Scientist: The starting design is an 88-residue minibinder: MTKEELKKEIIEIVSEILKGNNKEFIDELREYLDNYDVPILEEILEAVKKLKKYLEKNPDKDIILKDSKFKRAQIILLIMQVIEKNFQ

Its target is a SET domain-containing protein from Candidatus Taylorbacteria: MLLVKTKLKTSDRHGIGLFADQFIRRGTVTWRRSRVFDVAFPPKSLSRMPAFIKKQFLKYSYFDHGKKEYILCFDDQRFINHSRRPNIQSCPHLDKAIRDIKKGEELVCNYRDYEYDWFERRRLNEKSFKK

A model of the two together, with the target as the first chain:
Amino acid sequence: MLLVKTKLKTSDRHGIGLFADQFIRRGTVTWRRSRVFDVAFPPKSLSRMPAFIKKQFLKYSYFDHGKKEYILCFDDQRFINHSRRPNIQSCPHLDKAIRDIKKGEELVCNYRDYEYDWFERRRLNEKSFKK
Amino acid sequence: MTKEELKKEIIEIVSEILKGNNKEFIDELREYLDNYDVPILEEILEAVKKLKKYLEKNPDKDIILKDSKFKRAQIILLIMQVIEKNFQ
């Protein structure tokens, strides 16, 4: 669940981006996984899903290697873009601002910090997020 | 419909879909919907109405679709699709 005010906008980096709608001080926890909102399934449970649900779920989820689970992020946090120079430090359960972030700045994280094989799993190039 | 009327109707339909003890999810959903205005809320309402009709027409065919956790996942996925479509 996002713990700061945000707004979605078209991003110069990639598609839809997540933008600060307030000042965010360095060290602020900006997002925390909610067991109520964010739904987690082990890989075994996915094989039991009807194909059309499974395809949608995999499109919008990430994999937590520590817990061996796919996690569906409920809120607008899922729109956070990748950067090699992030302003957010991510792990599978928590995001934290690593510098002061102005209102209107895009929130970005390094996807490899929460899912080390994010690009490989999806056969995507990291440079698709270059801006 | 007003934003508050749309929110109430979305919450009512989601509550009917989920049934049982989903109070925390419903409370968080109500708060989340405050982030969006009438056009997007109208599309979310239509999406949850369609899901409800689908589940009513398929009551015994897919037990996974009836599980509360999978129902919450389906609601989340529908909302994400509406939002993504509206931003391209």

How does it sit?

Colleague: Every structure and binding outcome here is computed, not measured. Binder helix 2 lies across target V36, F37 and F74 to D76. Helix 4 runs from target V39 and F41, past F57, Y60 and L72, to F79, L8 and I16.

Scientist: The first step is E28L. In helix 2, E28 touches target M1 and F37. Is the binder predicted to be stickier?

Colleague: No, about equally sticky. Leucine keeps those neighbours and adds target V36 without evident benefit. The starting design stays.

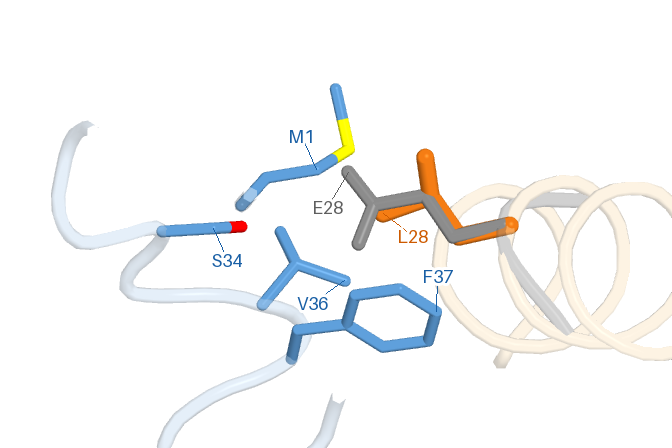
E28L beside target M1, S34, V36 and F37, with the old side chain gray, the new one orange and target residues blue. Dashes in these pictures mark polar contacts in a single prediction; a bond that most other predictions lack is treated as absent in the text.

Scientist: L77, in helix 4, nestles among target Q56, F57, Y60 and L72. Is L77F modelled as tighter or looser?

Colleague: Much looser. Phenylalanine has the same neighbours, but binder Q81 loses its hydrogen bond to target Q56. The ring is probably too bulky.

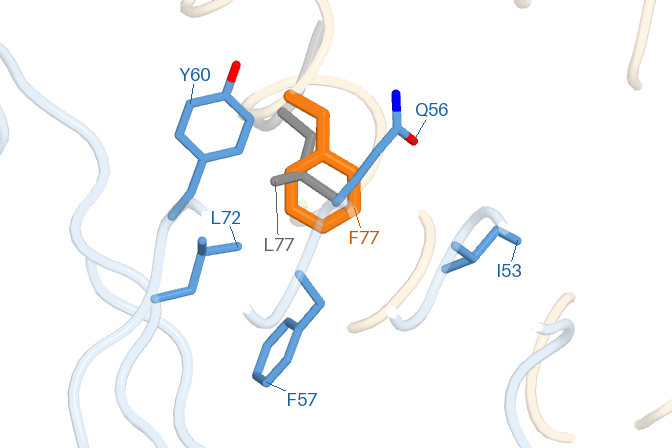
L77F among target Q56, F57, Y60 and L72.

Scientist: Y32, in helix 2, lies against target F74, D75 and D76, hydrogen-bonding to D76. What is the predicted impact of Y32E?

Colleague: Strongly negative, most likely. No reliable bound arrangement emerges. Glutamate removes the ring and brings negative charge toward the target's aspartates, and either could hurt.

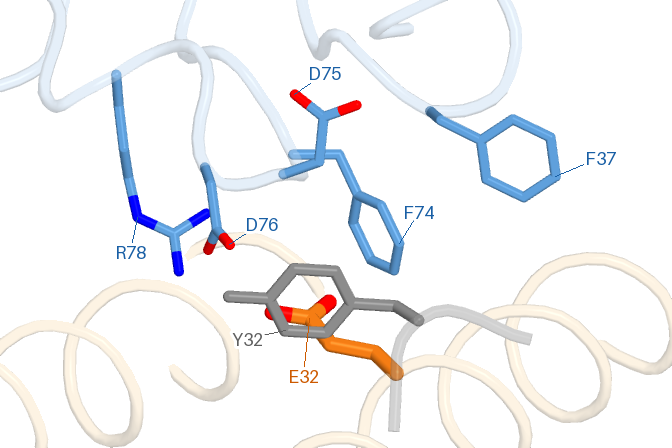
Y32E near target F74, D75 and D76.

Scientist: Next is I64Q+F70Y+I76T+L77I. Loop residue I64 touches target R48. In helix 4, F70 meets target M49, I76 meets target L72 and F74, and L77 fills its pocket. How would you categorise it?

Colleague: Affinity-neutral, by prediction. Q64 loses steady contact, Y70 adds target F41, and T76 and I77 keep their partners. Gains and losses might cancel.

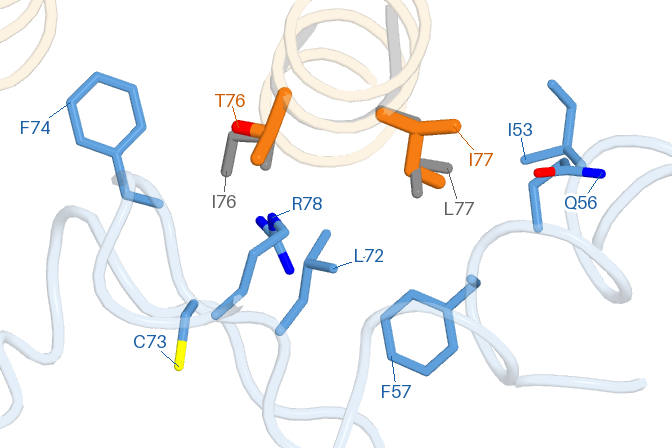
L77I and I76T near target Q56, F57, L72 and F74.

Scientist: L77Y again replaces the leucine among target Q56, F57, Y60 and L72. Harmful or helpful?

Colleague: Very harmful, the predictions say. Tyrosine loses target F57 and L72. As with phenylalanine, an aromatic ring seems not to fit.

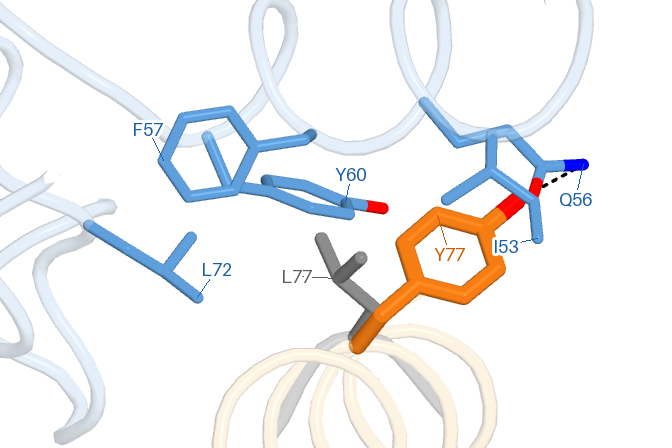
L77Y with target Q56, F57, Y60 and L72.

Scientist: Take L29F+Y32A+Y54F+F70W. L29 touches target F74, Y32 bonds to target D76, Y54 in helix 3 grazes target F52, and F70 meets target M49. Is it stickier?

Colleague: No, far less sticky in the prediction. F29 keeps its partner, F54 settles against target F52, and W70 adds target F41 and S45. A32 loses the hydrogen bond. Losing that tyrosine is a plausible cause, given Y32E, but it isn't isolated here.

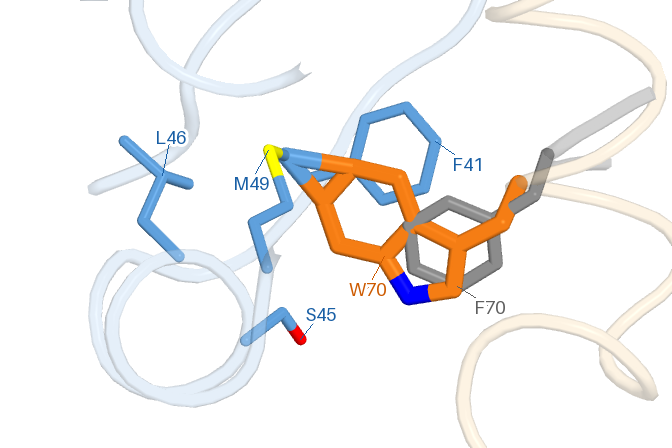
F70W beside target F41, S45 and M49.

Scientist: I83, late in helix 4, touches target F79. Is I83V tighter or looser?

Colleague: Neither; predicted affinity is about the same. Valine still reaches target F79, so the extra carbon seems dispensable. We still have the starting design.

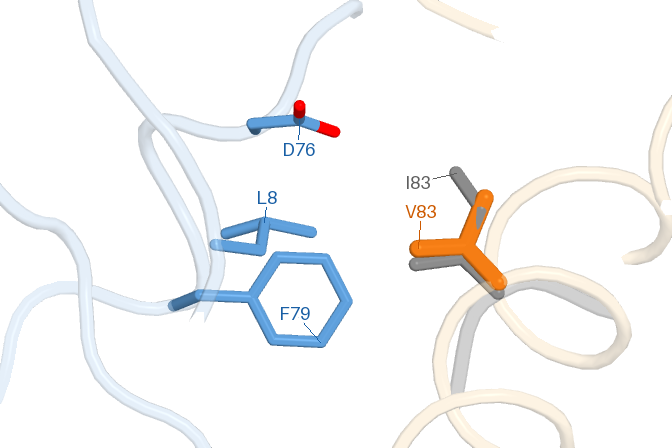
I83V near target L8 and F79.

Scientist: Q81, in helix 4, hydrogen-bonds to target Q56. How would you describe the impact of Q81N?

Colleague: Positive, by prediction, making this the best design so far. The shorter asparagine only brushes target Q56 and Y60. Binder E84 gains a salt bridge to target K59, but that also appeared in much weaker predictions, so the contacts don't explain the gain.

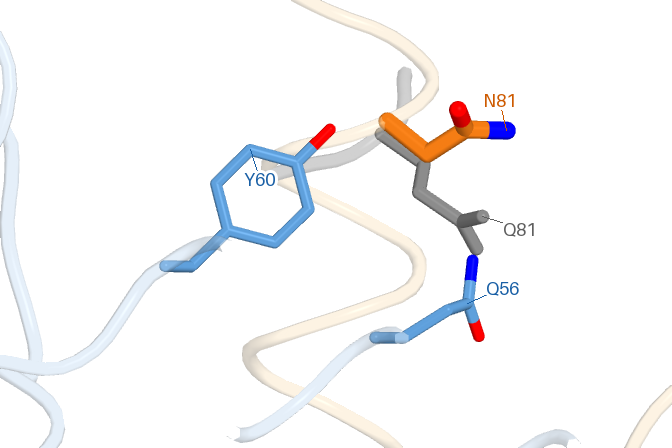
Q81N beside target Q56 and Y60.

Scientist: Now N81T+E84L. N81 brushes target Q56 and Y60. Further along helix 4, E84 forms salt bridges with target K59 and R78 and a hydrogen bond with Y60. Which category?

Colleague: Predicted to be sharply affinity-reducing, with no dependable placement on the target. Leucine cannot make those polar bonds, and threonine's branching may suit the helix poorly. Either substitution could be responsible.

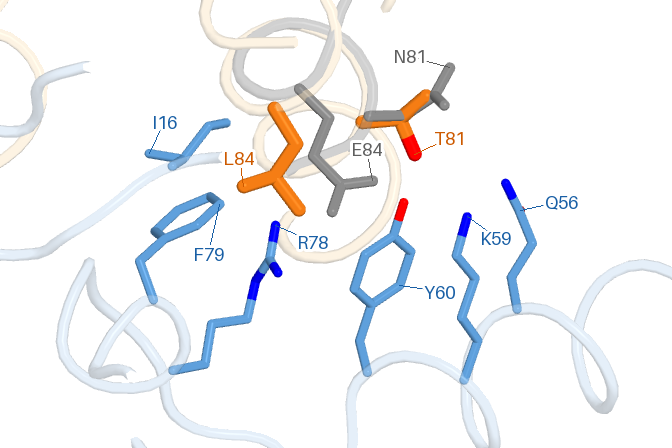
E84L and N81T, laid onto the earlier design's pose, near target Q56, K59, Y60 and R78.

Scientist: What about L77I alone, with the leucine still among target Q56, F57, Y60 and L72? Harmful or helpful?

Colleague: Harmful, apparently, though the predicted loss is smaller than with the rings. Isoleucine keeps the same neighbours, so any cause is subtle, perhaps branching that fits less well in this particular design.

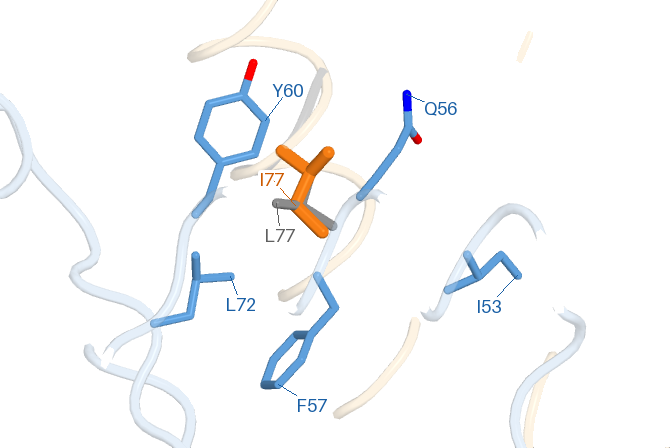
L77I among target Q56, F57, Y60 and L72.

Scientist: In I63V+M80H, loop residue I63 grazes target R48, and M80 in helix 4 lies against target Y60, L72 and R78. Does it make the binder stickier?

Colleague: Yes, stickier in the prediction, and it becomes the best design so far. V63 makes no steady contact, while H80 touches target Y60, R78 and F79 and hydrogen-bonds to the backbone of target F74 and D75. Methionine offers no comparable bonds, which may explain the gain, though neither substitution is tested alone.

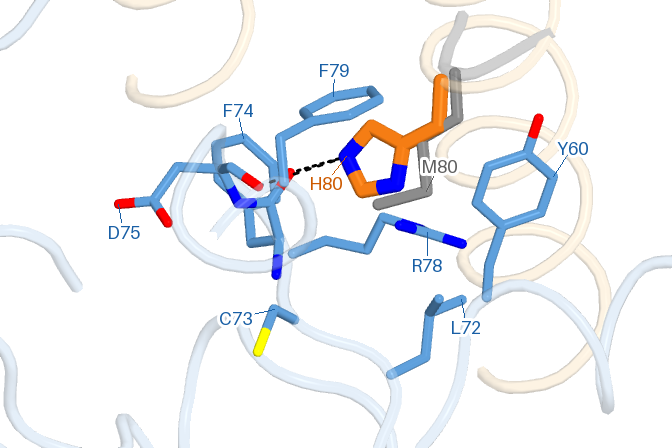
M80H with target Y60, F74, D75, R78 and F79.

Scientist: Next comes Y36K+D60K+I76A+L77I. In the loops, Y36 touches target L8 and bonds to target D76, while D60 has no steady partner. I76 meets target L72 and F74, and L77 occupies its usual pocket. Tighter or looser?

Colleague: Predicted tighter, so all four carry forward. K36 forms a salt bridge with target D76, K60 has no steady partner, A76 retains only target F74, and I77 keeps its neighbours. The charge pairing may help, or alanine may make room for isoleucine, which hurt on its own. The credit can't be assigned.

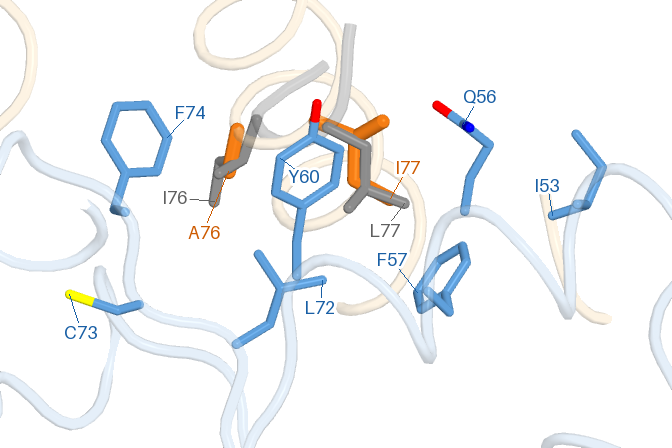
L77I and I76A near target F57, Y60, L72 and F74.

Scientist: Consider E28L+I64N+F70Y+I83L. E28 touches target M1 and F37 and now bonds to S34. I64 meets target S45 and R48; F70 meets target F41, S45, M49 and F57; I83 meets target L8 and F79. What is the predicted impact?

Colleague: Negligible, most likely. L28 trades its hydrogen bond for contact with target V36, N64 hydrogen-bonds to target R48, Y70 keeps only target M49, and L83 keeps its partners. These may offset each other.

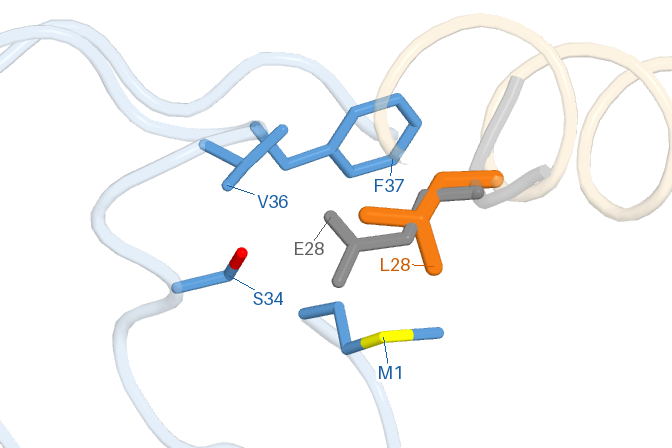
E28L near target M1, S34, V36 and F37.

Scientist: How would you categorise I83L alone, replacing the isoleucine against target L8 and F79?

Colleague: Affinity-neutral, as computed. Leucine reaches the same residues. With the valine result, that suggests the exact aliphatic shape matters little.

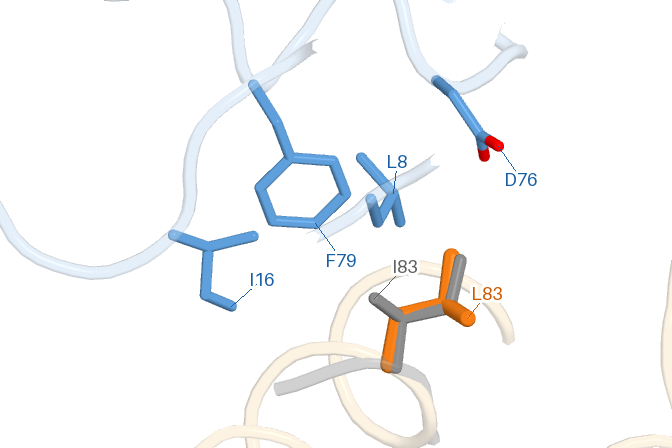
I83L beside target L8 and F79.

Scientist: L29, in helix 2, rests on target F74. Is L29V harmful or helpful?

Colleague: Neither, according to the prediction. Valine still reaches the ring, and binder Y32 now touches it too, perhaps compensating for the smaller side chain.

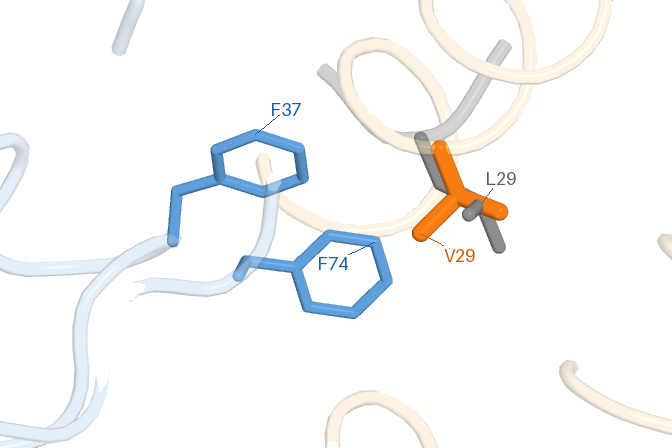
L29V near target F37 and F74.

Scientist: Now E28P+L29I+L65A+E84R. E28 contacts target M1, S34 and F37, L29 meets target F74, and loop residue L65 meets target P50 and I53. E84 pairs with target K59 and R78 and bonds to Y60. Is it stickier?

Colleague: No, the prediction is about equally sticky. P28 loses its hydrogen bond, I29 keeps its partner, and A65 loses steady contact. R84 still touches target Y60 and F79 but puts positive charge beside K59 and R78. The contacts don't explain this tolerance, but those salt bridges appear dispensable here.

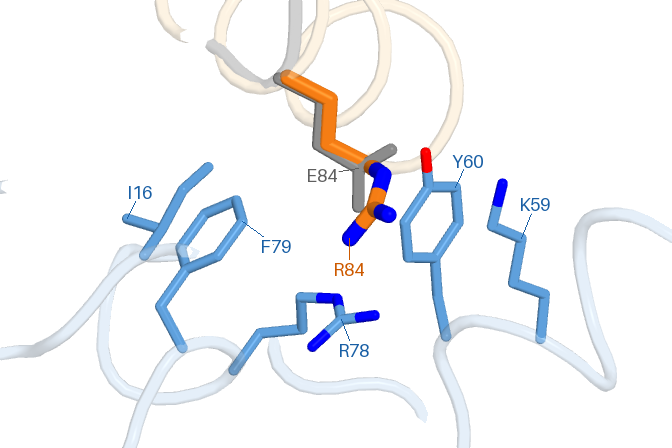
E84R near target K59, Y60, R78 and F79.

Scientist: A76, in helix 4, touches only target F74. Is A76Y modelled as tighter or looser?

Colleague: Looser. Tyrosine reaches target F37, V39, L72, C73 and F74 and bonds to the F37 backbone. However, binder E24, E28 and Y32 each lose a contact and find another, so the ring may push helix 2 out of place.

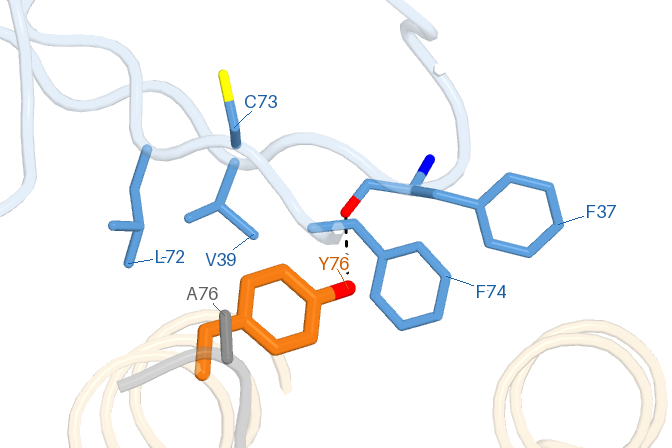
A76Y among target F37, V39, L72, C73 and F74.

Scientist: What is the predicted impact of E28L alone, now that E28 bonds to target S34 besides touching M1 and F37?

Colleague: Negligible again. Leucine loses the bond and keeps the other neighbours, so that bond probably contributes little.

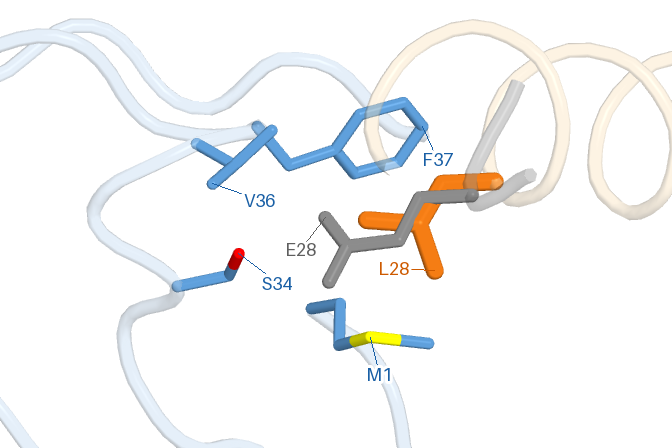
E28L beside target M1, S34 and F37.

Scientist: E28L+A73M replaces that same glutamate, along with the helix 4 alanine against target V39 and F57. Which category?

Colleague: Affinity-neutral in the prediction. L28 behaves as before, and M73 reaches target F41, M49, F57 and L72. Binder I77 loses target L72, so methionine may merely redistribute the packing.

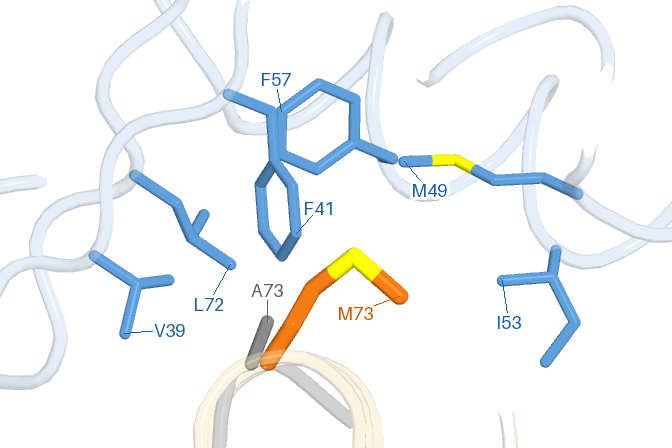
A73M among target V39, F41, M49, F57 and L72.

Scientist: Which design is best overall?

Colleague: The one carrying Y36K+D60K+I63V+I76A+L77I+M80H+Q81N. Its modelled interface is confident, and it is predicted to bind far better than the start: MTKEELKKEIIEIVSEILKGNNKEFIDELREYLDNKDVPILEEILEAVKKLKKYLEKNPKKDVILKDSKFKRAQIAILIHNVIEKNFQ

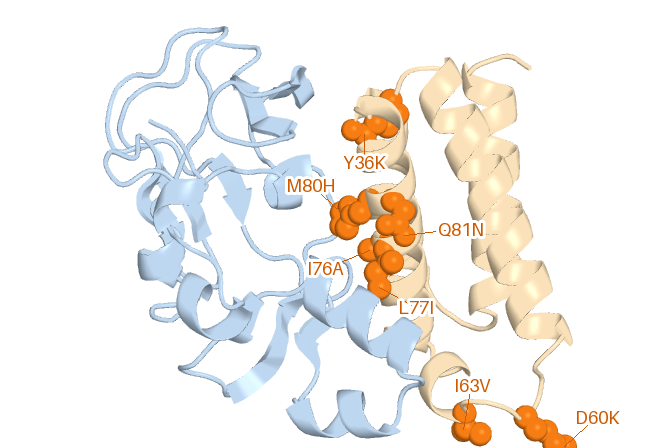
The final complex, with the target pale blue, the binder pale orange and side chains that differ from the start as orange spheres.

Scientist: So what does this target want?

Colleague: In helix 4, the predictions favor an aliphatic residue at binder position 77, against target F57, Y60 and L72: leucine, or isoleucine with the accompanying substitutions. They favor a small residue at 76 and asparagine at 81, which in the final model hydrogen-bonds to target Q56 and Y60. Histidine at 80, bonding to the backbone around target F74, belongs to a favored combination.

Facing target D76, they favor tyrosine at binder position 32, with lysine at 36 as part of another combination. Positions 29 and 83 accept several aliphatic side chains, 28 is permissive, and 84 takes glutamate or, in one combination, arginine.

They argue against aromatic rings at 76 or 77, removing Y32, and N81T+E84L. Extra contacts alone are no guarantee of better predicted binding.